Substitutions in a minibinder against an Anabaena KGK family protein

Target, a KGK family protein from Anabaena: MNNKYIPLNCGDDILSLGKDIFKISRFKELVIREIRENLMLQTCNSEQQSQGSIIQLFKTVQVGEEVIDISNIQFQFFKDCQLLIRGNKNWQTGKLKVQISISPLGKQADEVYIEFYSDELDEPLTLENLPQISKNMTYSKSYY

Starting binder, 64 residues: SNFLVFIYDPDGNPVMVFADLDDKEDIEEALEEVEEKIKEVKSEEVREDLIDEAEELKTKLEEQ

Backbone model:
């Protein structure tokens, strides 16, 4: 019962962050683009000589004496936000959890996964509440 | 800045974690995830690094 975040799988849900408003599908595109652009930034040593892009530094990592290939980097961000689920009339205030997976070697598709925790979800901590919380979020396309 | 980064090897094993979190609820969530990853790790050196990160998160949580 410790996962308070509910997945946002509907791209047409509306997200408000500060003064900006996004469709979830558009927000995913913008986030992955921004991360990729940052990973392509050039690095320099202390003498301002270019060392290549940041993503090239993430092809391997050294742990002790071992050099380990990196297949995947997962970034997670937490943001206060407001959410309007498609079909609902009222915004919900809460916290956004954004997970971005990047494959530096390009062997897997990059992915964005978004979850939301509503401030209005003050539920008892029992396993049986998770399905009701998901249905109470009223994902109209998720009702089967 | 409120973020957490996990790095994985080709077999899907966690090999590194970085965290920069200021919010108590976010630190608690991150700590739970790091402790779950520690259970998945095969390399003792990687496990020790992840444990060190978890202890840093615990210390920061106590400062809240």
């Amino acid at each position: 019962m410790n996962n308070k975040y509910i997945p946002l799988n509907c791209g047409d849900d509306i997200l408000s962050l500060g003064k900006d408003i996004f469709k979830i599908s558009r927000f995913k595109e913008l986030v992955i683009r921004e991360i990729r652009e940052n990973l392509m930034l050039q690095t320099c040593n202390s003498e301002q000589q270019s060392q290549g892009s940041i993503i090239q530094l993430f092809k391997t990592v050294q742990v002790g004496e071992e050099v380990i290939d990196i297949s995947n980097i997962q970034f997670q961000f937490f943001k206060d936000c407001q959410l309007l689920i498609r079909g609902n009339k009222n915004w919900q205030t809460g916290k956004l959890k954004v997970q971005i997976s990047i494959s530096p070697l390009g062997k897997q598709a990059d992915e964005v996964y978004i979850e939301f925790y509503s401030d209005e979800l003050d539920e008892p901590l029992t396993l049986e509440n998770l399905p009701q919380i998901s249905k109470n979020m009223t994902y109209s396309k998720s009702y089967y | 800045s409120n973020f957490l980064v996990f790095i994985y090897d080709p077999d899907g094993n966690p090999v590194m974690v970085f965290a920069d979190l200021d919010d108590k609820e976010d630190i608690e969530e991150a700590l739970e995830e790091v402790e779950e990853k520690i259970k998945e790790v095969k390399s003792e050196e990687v496990r020790e690094d992840l444990i060190d990160e978890a202890e840093e998160l615990k210390t920061k949580l106590e400062e809240q």

The site is a target strand running from Ser71 to Phe78. The binder's first strand pairs with it through backbone hydrogen bonds from Asn2, Leu4, Phe6 and Tyr8. Binder Phe3 and Val5 rest on target Phe77 and Phe75, and the second strand adds nonpolar contacts with target Val61 and Ile68. Acidic residues in and just before the binder's first helix form salt bridges with target Lys95 and Lys97.

Every structure and outcome here comes from prediction, not from measurement. Each design is built on and compared with the best so far, called the working design.

Design 1 changes binder Pro10 to Lys and Glu40 to Lys, with no predicted change in binding. In its loop, Pro10 lies against target Asp69 and Ser71. Lysine instead forms a salt bridge with Asp69, while binder Tyr8 loses a hydrogen bond to Ser71, so the effects may cancel. Position 40, in the first helix, has no lasting target contact in either form. Neither substitution is kept.

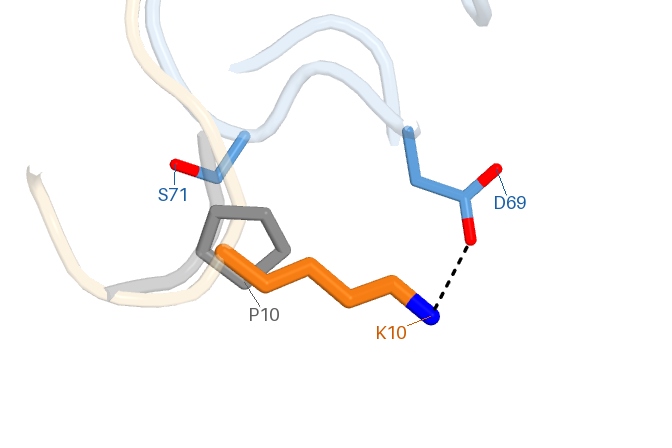
Binder Pro10 to Lys beside target Asp69 and Ser71, with the old side chain gray, the new one orange and target residues blue. These views use one predicted model apiece and draw its polar contacts as dashes; the text goes by what most predictions agree on, which may be fewer bonds.

Design 2 changes Phe3 to Tyr and Val15 to Ile, and the modelled interaction gets weaker. Both strand positions keep their partners, target Phe77 and Ile68 respectively, but binder Val46 leaves target Val63. An added hydroxyl or extra bulk may fit these nonpolar contacts less well, though the two effects cannot be separated.

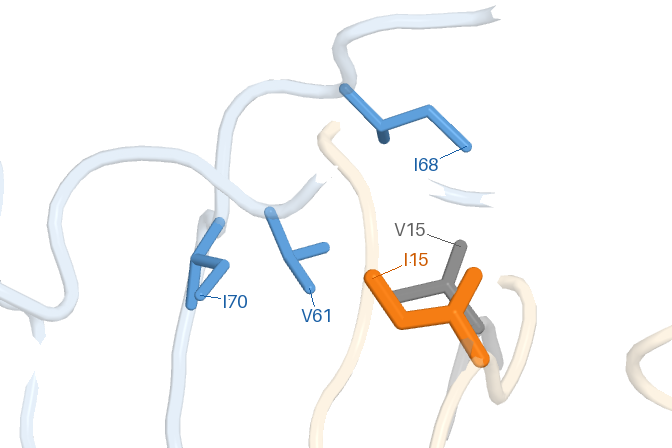
Binder Val15 to Ile, with target Val61, Ile68 and Ile70.

Design 3, Leu21 to Phe, is expected to hurt. This loop residue still touches target Phe78, but binder Asn2 loses its backbone bond to that residue and binder Asp23 loses its salt bridge to target Lys95. The larger ring probably shifts the binder, and new contacts from binder Glu29 to target Lys4 and Tyr5 do not appear to compensate.

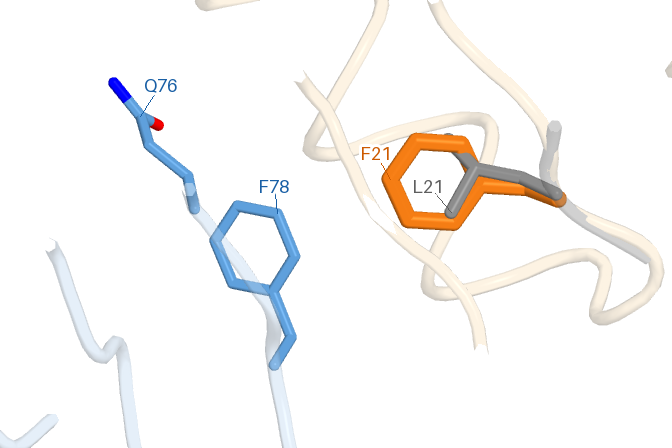
Binder Leu21 to Phe near target Gln76 and Phe78, with the old binder laid onto the new pose.

Design 4 combines Phe3 to Ile with Asp9 to Glu, for a large predicted loss. Beforehand, Phe3 meets target Phe77 and the loop residue Asp9 makes a backbone hydrogen bond to target Ser71, at opposite ends of the paired strand. The variant cannot be placed reliably on the target, so contacts cannot show which substitution is responsible.

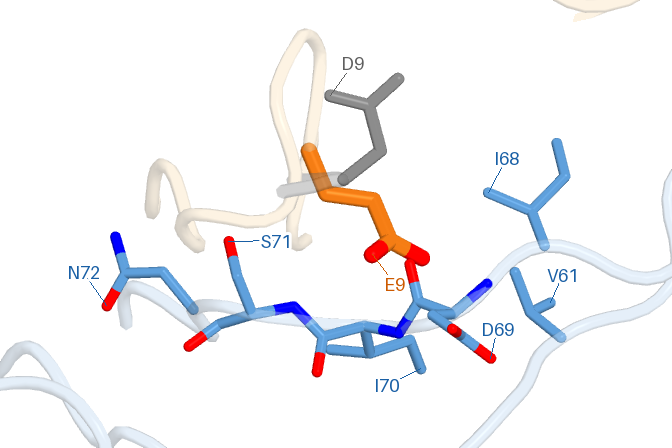
Binder Asp9 to Glu laid onto the earlier pose, near target Asp69, Ile70, Ser71 and Asn72.

Design 5 changes Leu4 to Ile and Asp26 to Pro, and the pair is expected to help. Ile4 keeps the backbone bond and packing with target Gln76. Pro26, early in the first helix, stays on target Phe78 but gives up the aspartate's salt bridge to target Lys95, and binder Asp23 loses its bridge too. Beta-branched isoleucine suits strands and proline often suits a helix's first turn, so a steadier binder is a possible reason, though neither substitution is tested alone. This becomes the working design.

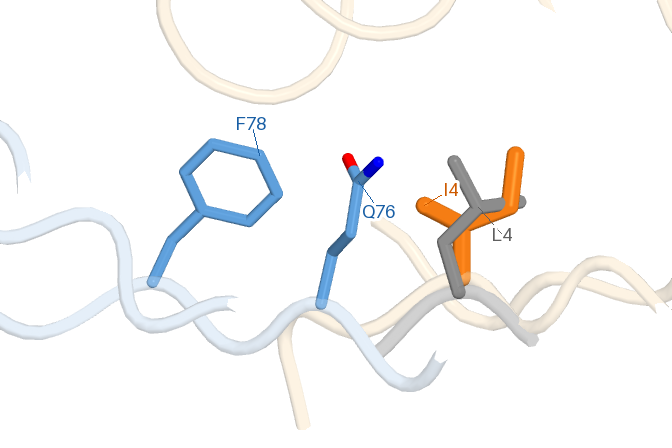
Binder Leu4 to Ile, with target Gln76 and Phe78.

With Asn2 to Trp and Glu45 to Lys in design 6, the modelled interaction gets much weaker. In the working design, Asn2 bonds through its backbone to target Phe78 and lies against it, while Glu45 in the second helix touches target Val63. No dependable arrangement emerges for the variant. Tryptophan may disturb the end of the strand, but the charge reversal could also contribute.

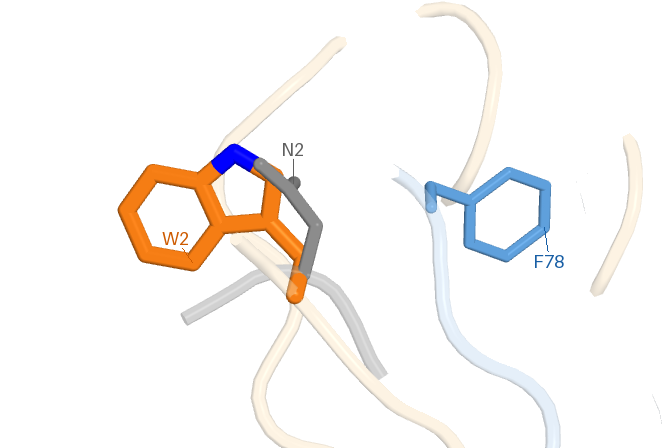
Binder Asn2 to Trp beside target Phe78.

Design 7, Met16 to Phe, gives a predicted loss. Methionine reaches from the second strand to target Val61, whereas phenylalanine finds no consistent partner. A flexible chain seems to fit this small nonpolar patch better than a rigid ring.

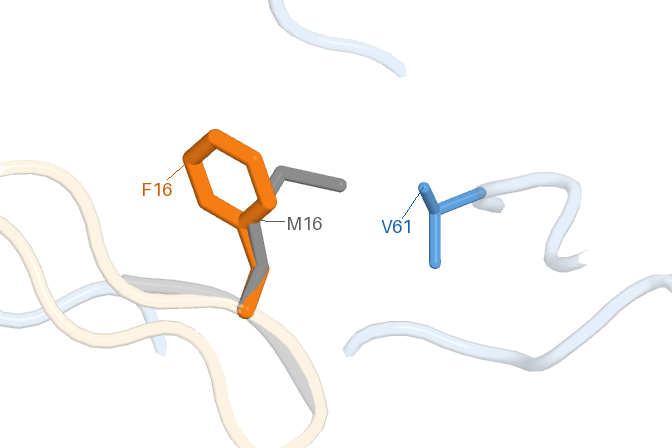
Binder Met16 to Phe beside target Val61.

Design 8 changes Glu33 to Gln, and the modelled interaction gets stronger. From the first helix, glutamate makes a hydrogen bond to target Gln76 and a salt bridge to target Lys97. Glutamine keeps only the hydrogen bond. Its amide can both donate and accept, which may suit Gln76 better, and it removes a charge from a very acidic helix. This becomes the working design, carrying Ile4, Pro26 and Gln33.

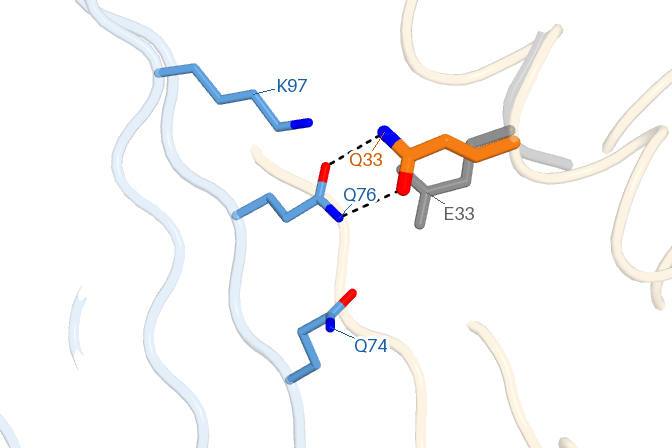
Binder Glu33 to Gln, with target Gln74, Gln76 and Lys97.

Design 9, Asn2 to Val, is expected to hurt badly. Valine retains both the backbone bond and the packing with target Phe78, so the contacts do not explain the result. Something about asparagine at the start of this strand appears to matter.

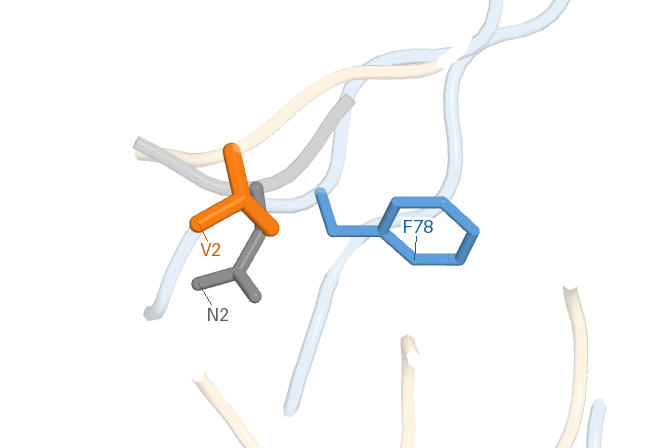
Binder Asn2 to Val beside target Phe78.

Design 10 pairs Val15 to Leu with Glu29 to Asp and leaves predicted binding about level. Leu15 still meets target Ile68. In the first helix, the shorter Asp29 still lies against target Tyr5, Phe78 and Lys97 and keeps the salt bridge to that lysine. Both seem to do the same jobs as before, and neither is carried forward.

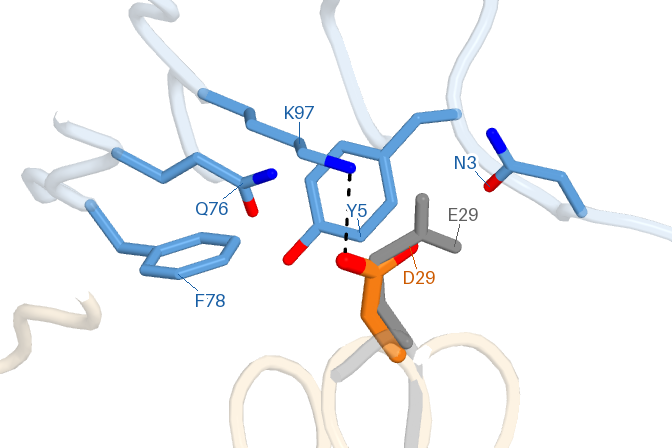
Binder Glu29 to Asp, with target Tyr5, Phe78 and Lys97.

A predicted loss follows in design 11, which changes Pro26 to Thr. In the working design proline touches both target Phe78 and Lys95, while threonine reaches only Phe78. The smaller contact, or the loss of proline's rigidity, may be the cause. Several close approaches between binder and target acidic groups also disappear, without rescuing the design.

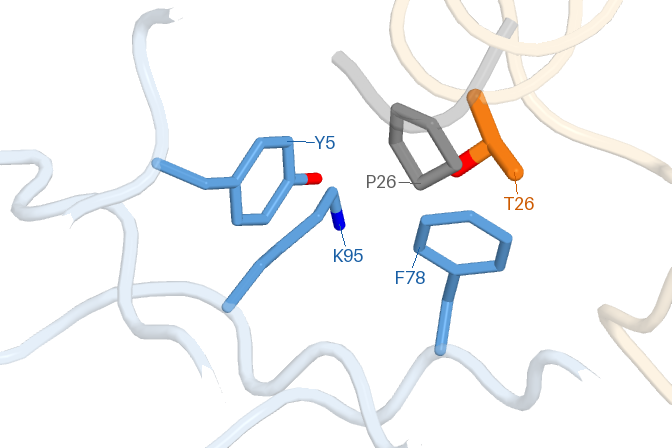
Binder Pro26 to Thr, with target Tyr5, Phe78 and Lys95.

Design 12 changes Gln33 to Tyr, and the modelled interaction weakens sharply. The hydrogen bond to target Gln76 gives way to one with target Gln74. The long, rigid side chain apparently cannot serve the original partner, and the new bond seems a poor replacement.

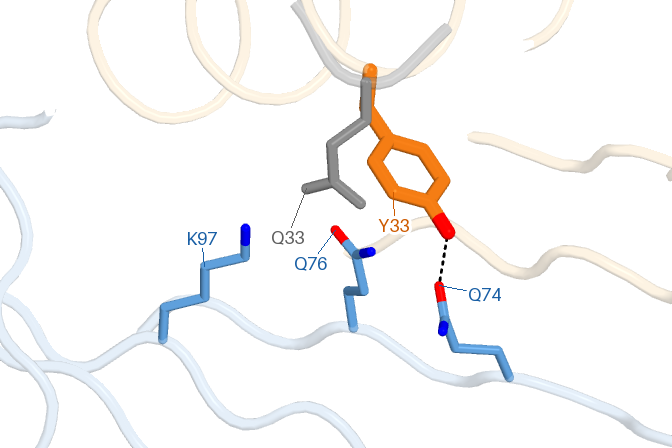
Binder Gln33 to Tyr, with target Gln74, Gln76 and Lys97.

Design 13, Gln33 to Ile, brings a large predicted loss. The isoleucine side chain cannot form hydrogen bonds and only grazes target Gln76 and Lys97. Glutamate and glutamine both bond to Gln76, while tyrosine and isoleucine do not, which suggests that this particular bond matters.

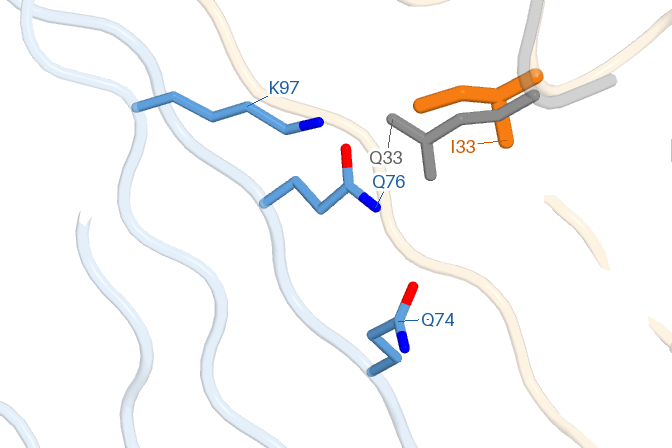
Binder Gln33 to Ile, with target Gln74, Gln76 and Lys97.

Design 14, Pro26 to Tyr, is expected to make little difference. Tyrosine keeps contact with target Phe78 and Lys95, which may explain why it is tolerated where threonine is not. It adds hydrogen bonds to target Lys79 and Asp80, but binder Asn2, Asp23 and Glu25 each lose a packing contact, perhaps offsetting the additions. Proline stays.

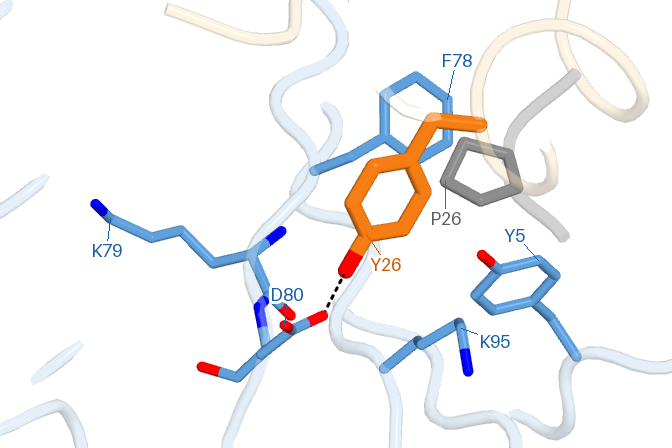
Binder Pro26 to Tyr, with target Phe78, Lys79, Asp80 and Lys95.

Design 15 changes Phe3 to Leu and Glu28 to Asp, and the modelled interaction holds steady. Leucine takes over the contact with target Phe77, suggesting that an aromatic ring is not essential there. Position 28, in the first helix, has no regular target partner before or after. The working design is unchanged.

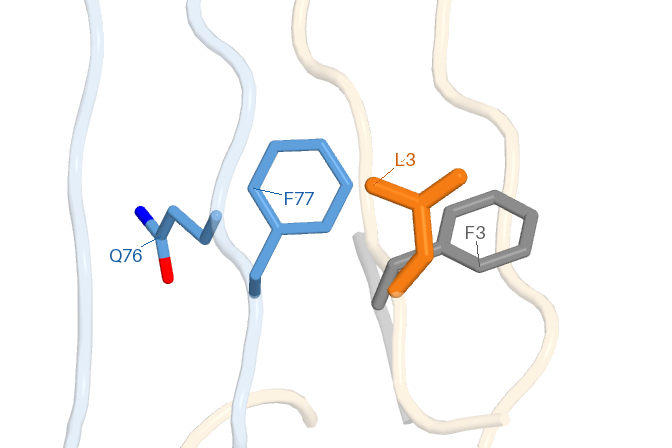
Binder Phe3 to Leu, with target Gln76 and Phe77.

Design 16 combines Ile4 to Pro with Glu25 to Phe, for a large predicted loss. The variant has no trustworthy placement on the target. Proline lacks the backbone NH used in strand pairing, so it plausibly breaks the link to target Gln76. Phenylalanine also cannot make the salt bridge from helix residue Glu25 to target Lys95, so either substitution could be responsible.

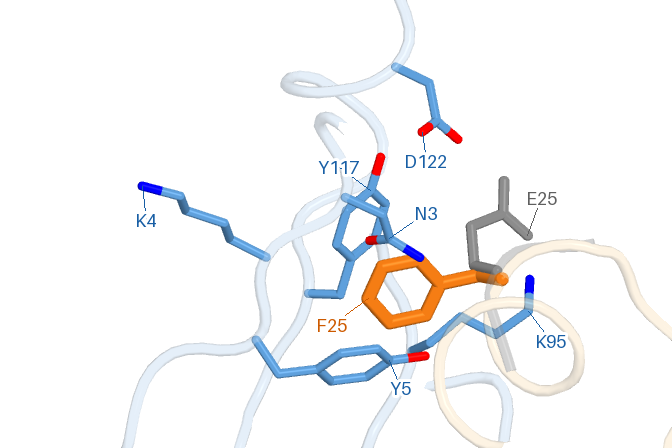
Binder Glu25 to Phe laid onto the earlier pose, near target Tyr5, Lys95, Tyr117 and Asp122.

The best overall is design 8, which carries Leu4 to Ile, Asp26 to Pro and Glu33 to Gln. Its interface is modelled with confidence, and its predicted gain over the start is large.

Final binder: SNFIVFIYDPDGNPVMVFADLDDKEPIEEALEQVEEKIKEVKSEEVREDLIDEAEELKTKLEEQ

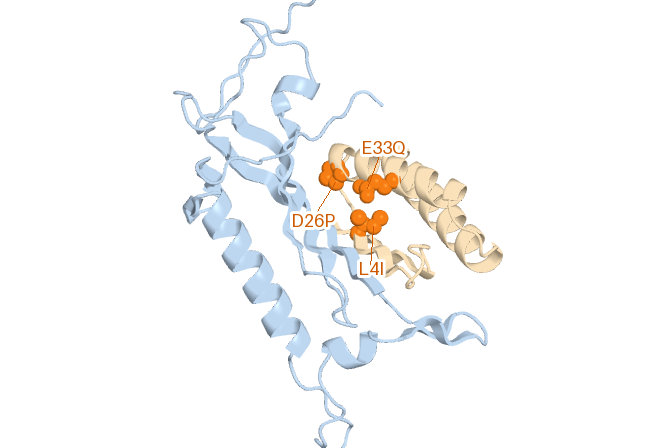
The final complex, with the target pale blue, the binder pale orange and side chains that differ from the start as orange spheres.

For this target, the predictions favor a binder strand that pairs with target Ser71 through Phe78 using the backbone at positions 2, 4, 6 and 8. They favor Asn at binder position 2, Phe or Leu at 3, and Ile at 4, although the support for Ile4 is shared with Pro26. Around the strand they prefer aliphatic contacts: Val or apparently Leu at 15, Met at 16 and Leu at 21. In the first helix they favor Pro or Tyr at 26 against target Phe78 and Lys95, accept either acid at 29 beside target Lys97, and prefer Gln at 33, bonded to target Gln76.

The predictions argue against Val at binder position 2, Phe at 16 or 21, Thr at 26, and Tyr or Ile at 33. Trp at 2, Tyr or Ile at 3 and Pro at 4 are also suspect, though each appears only alongside another substitution. An extra salt bridge or hydrogen bond does not by itself bring a predicted gain here, and preserving the strand pairing and the bond to target Gln76 appears to count for more.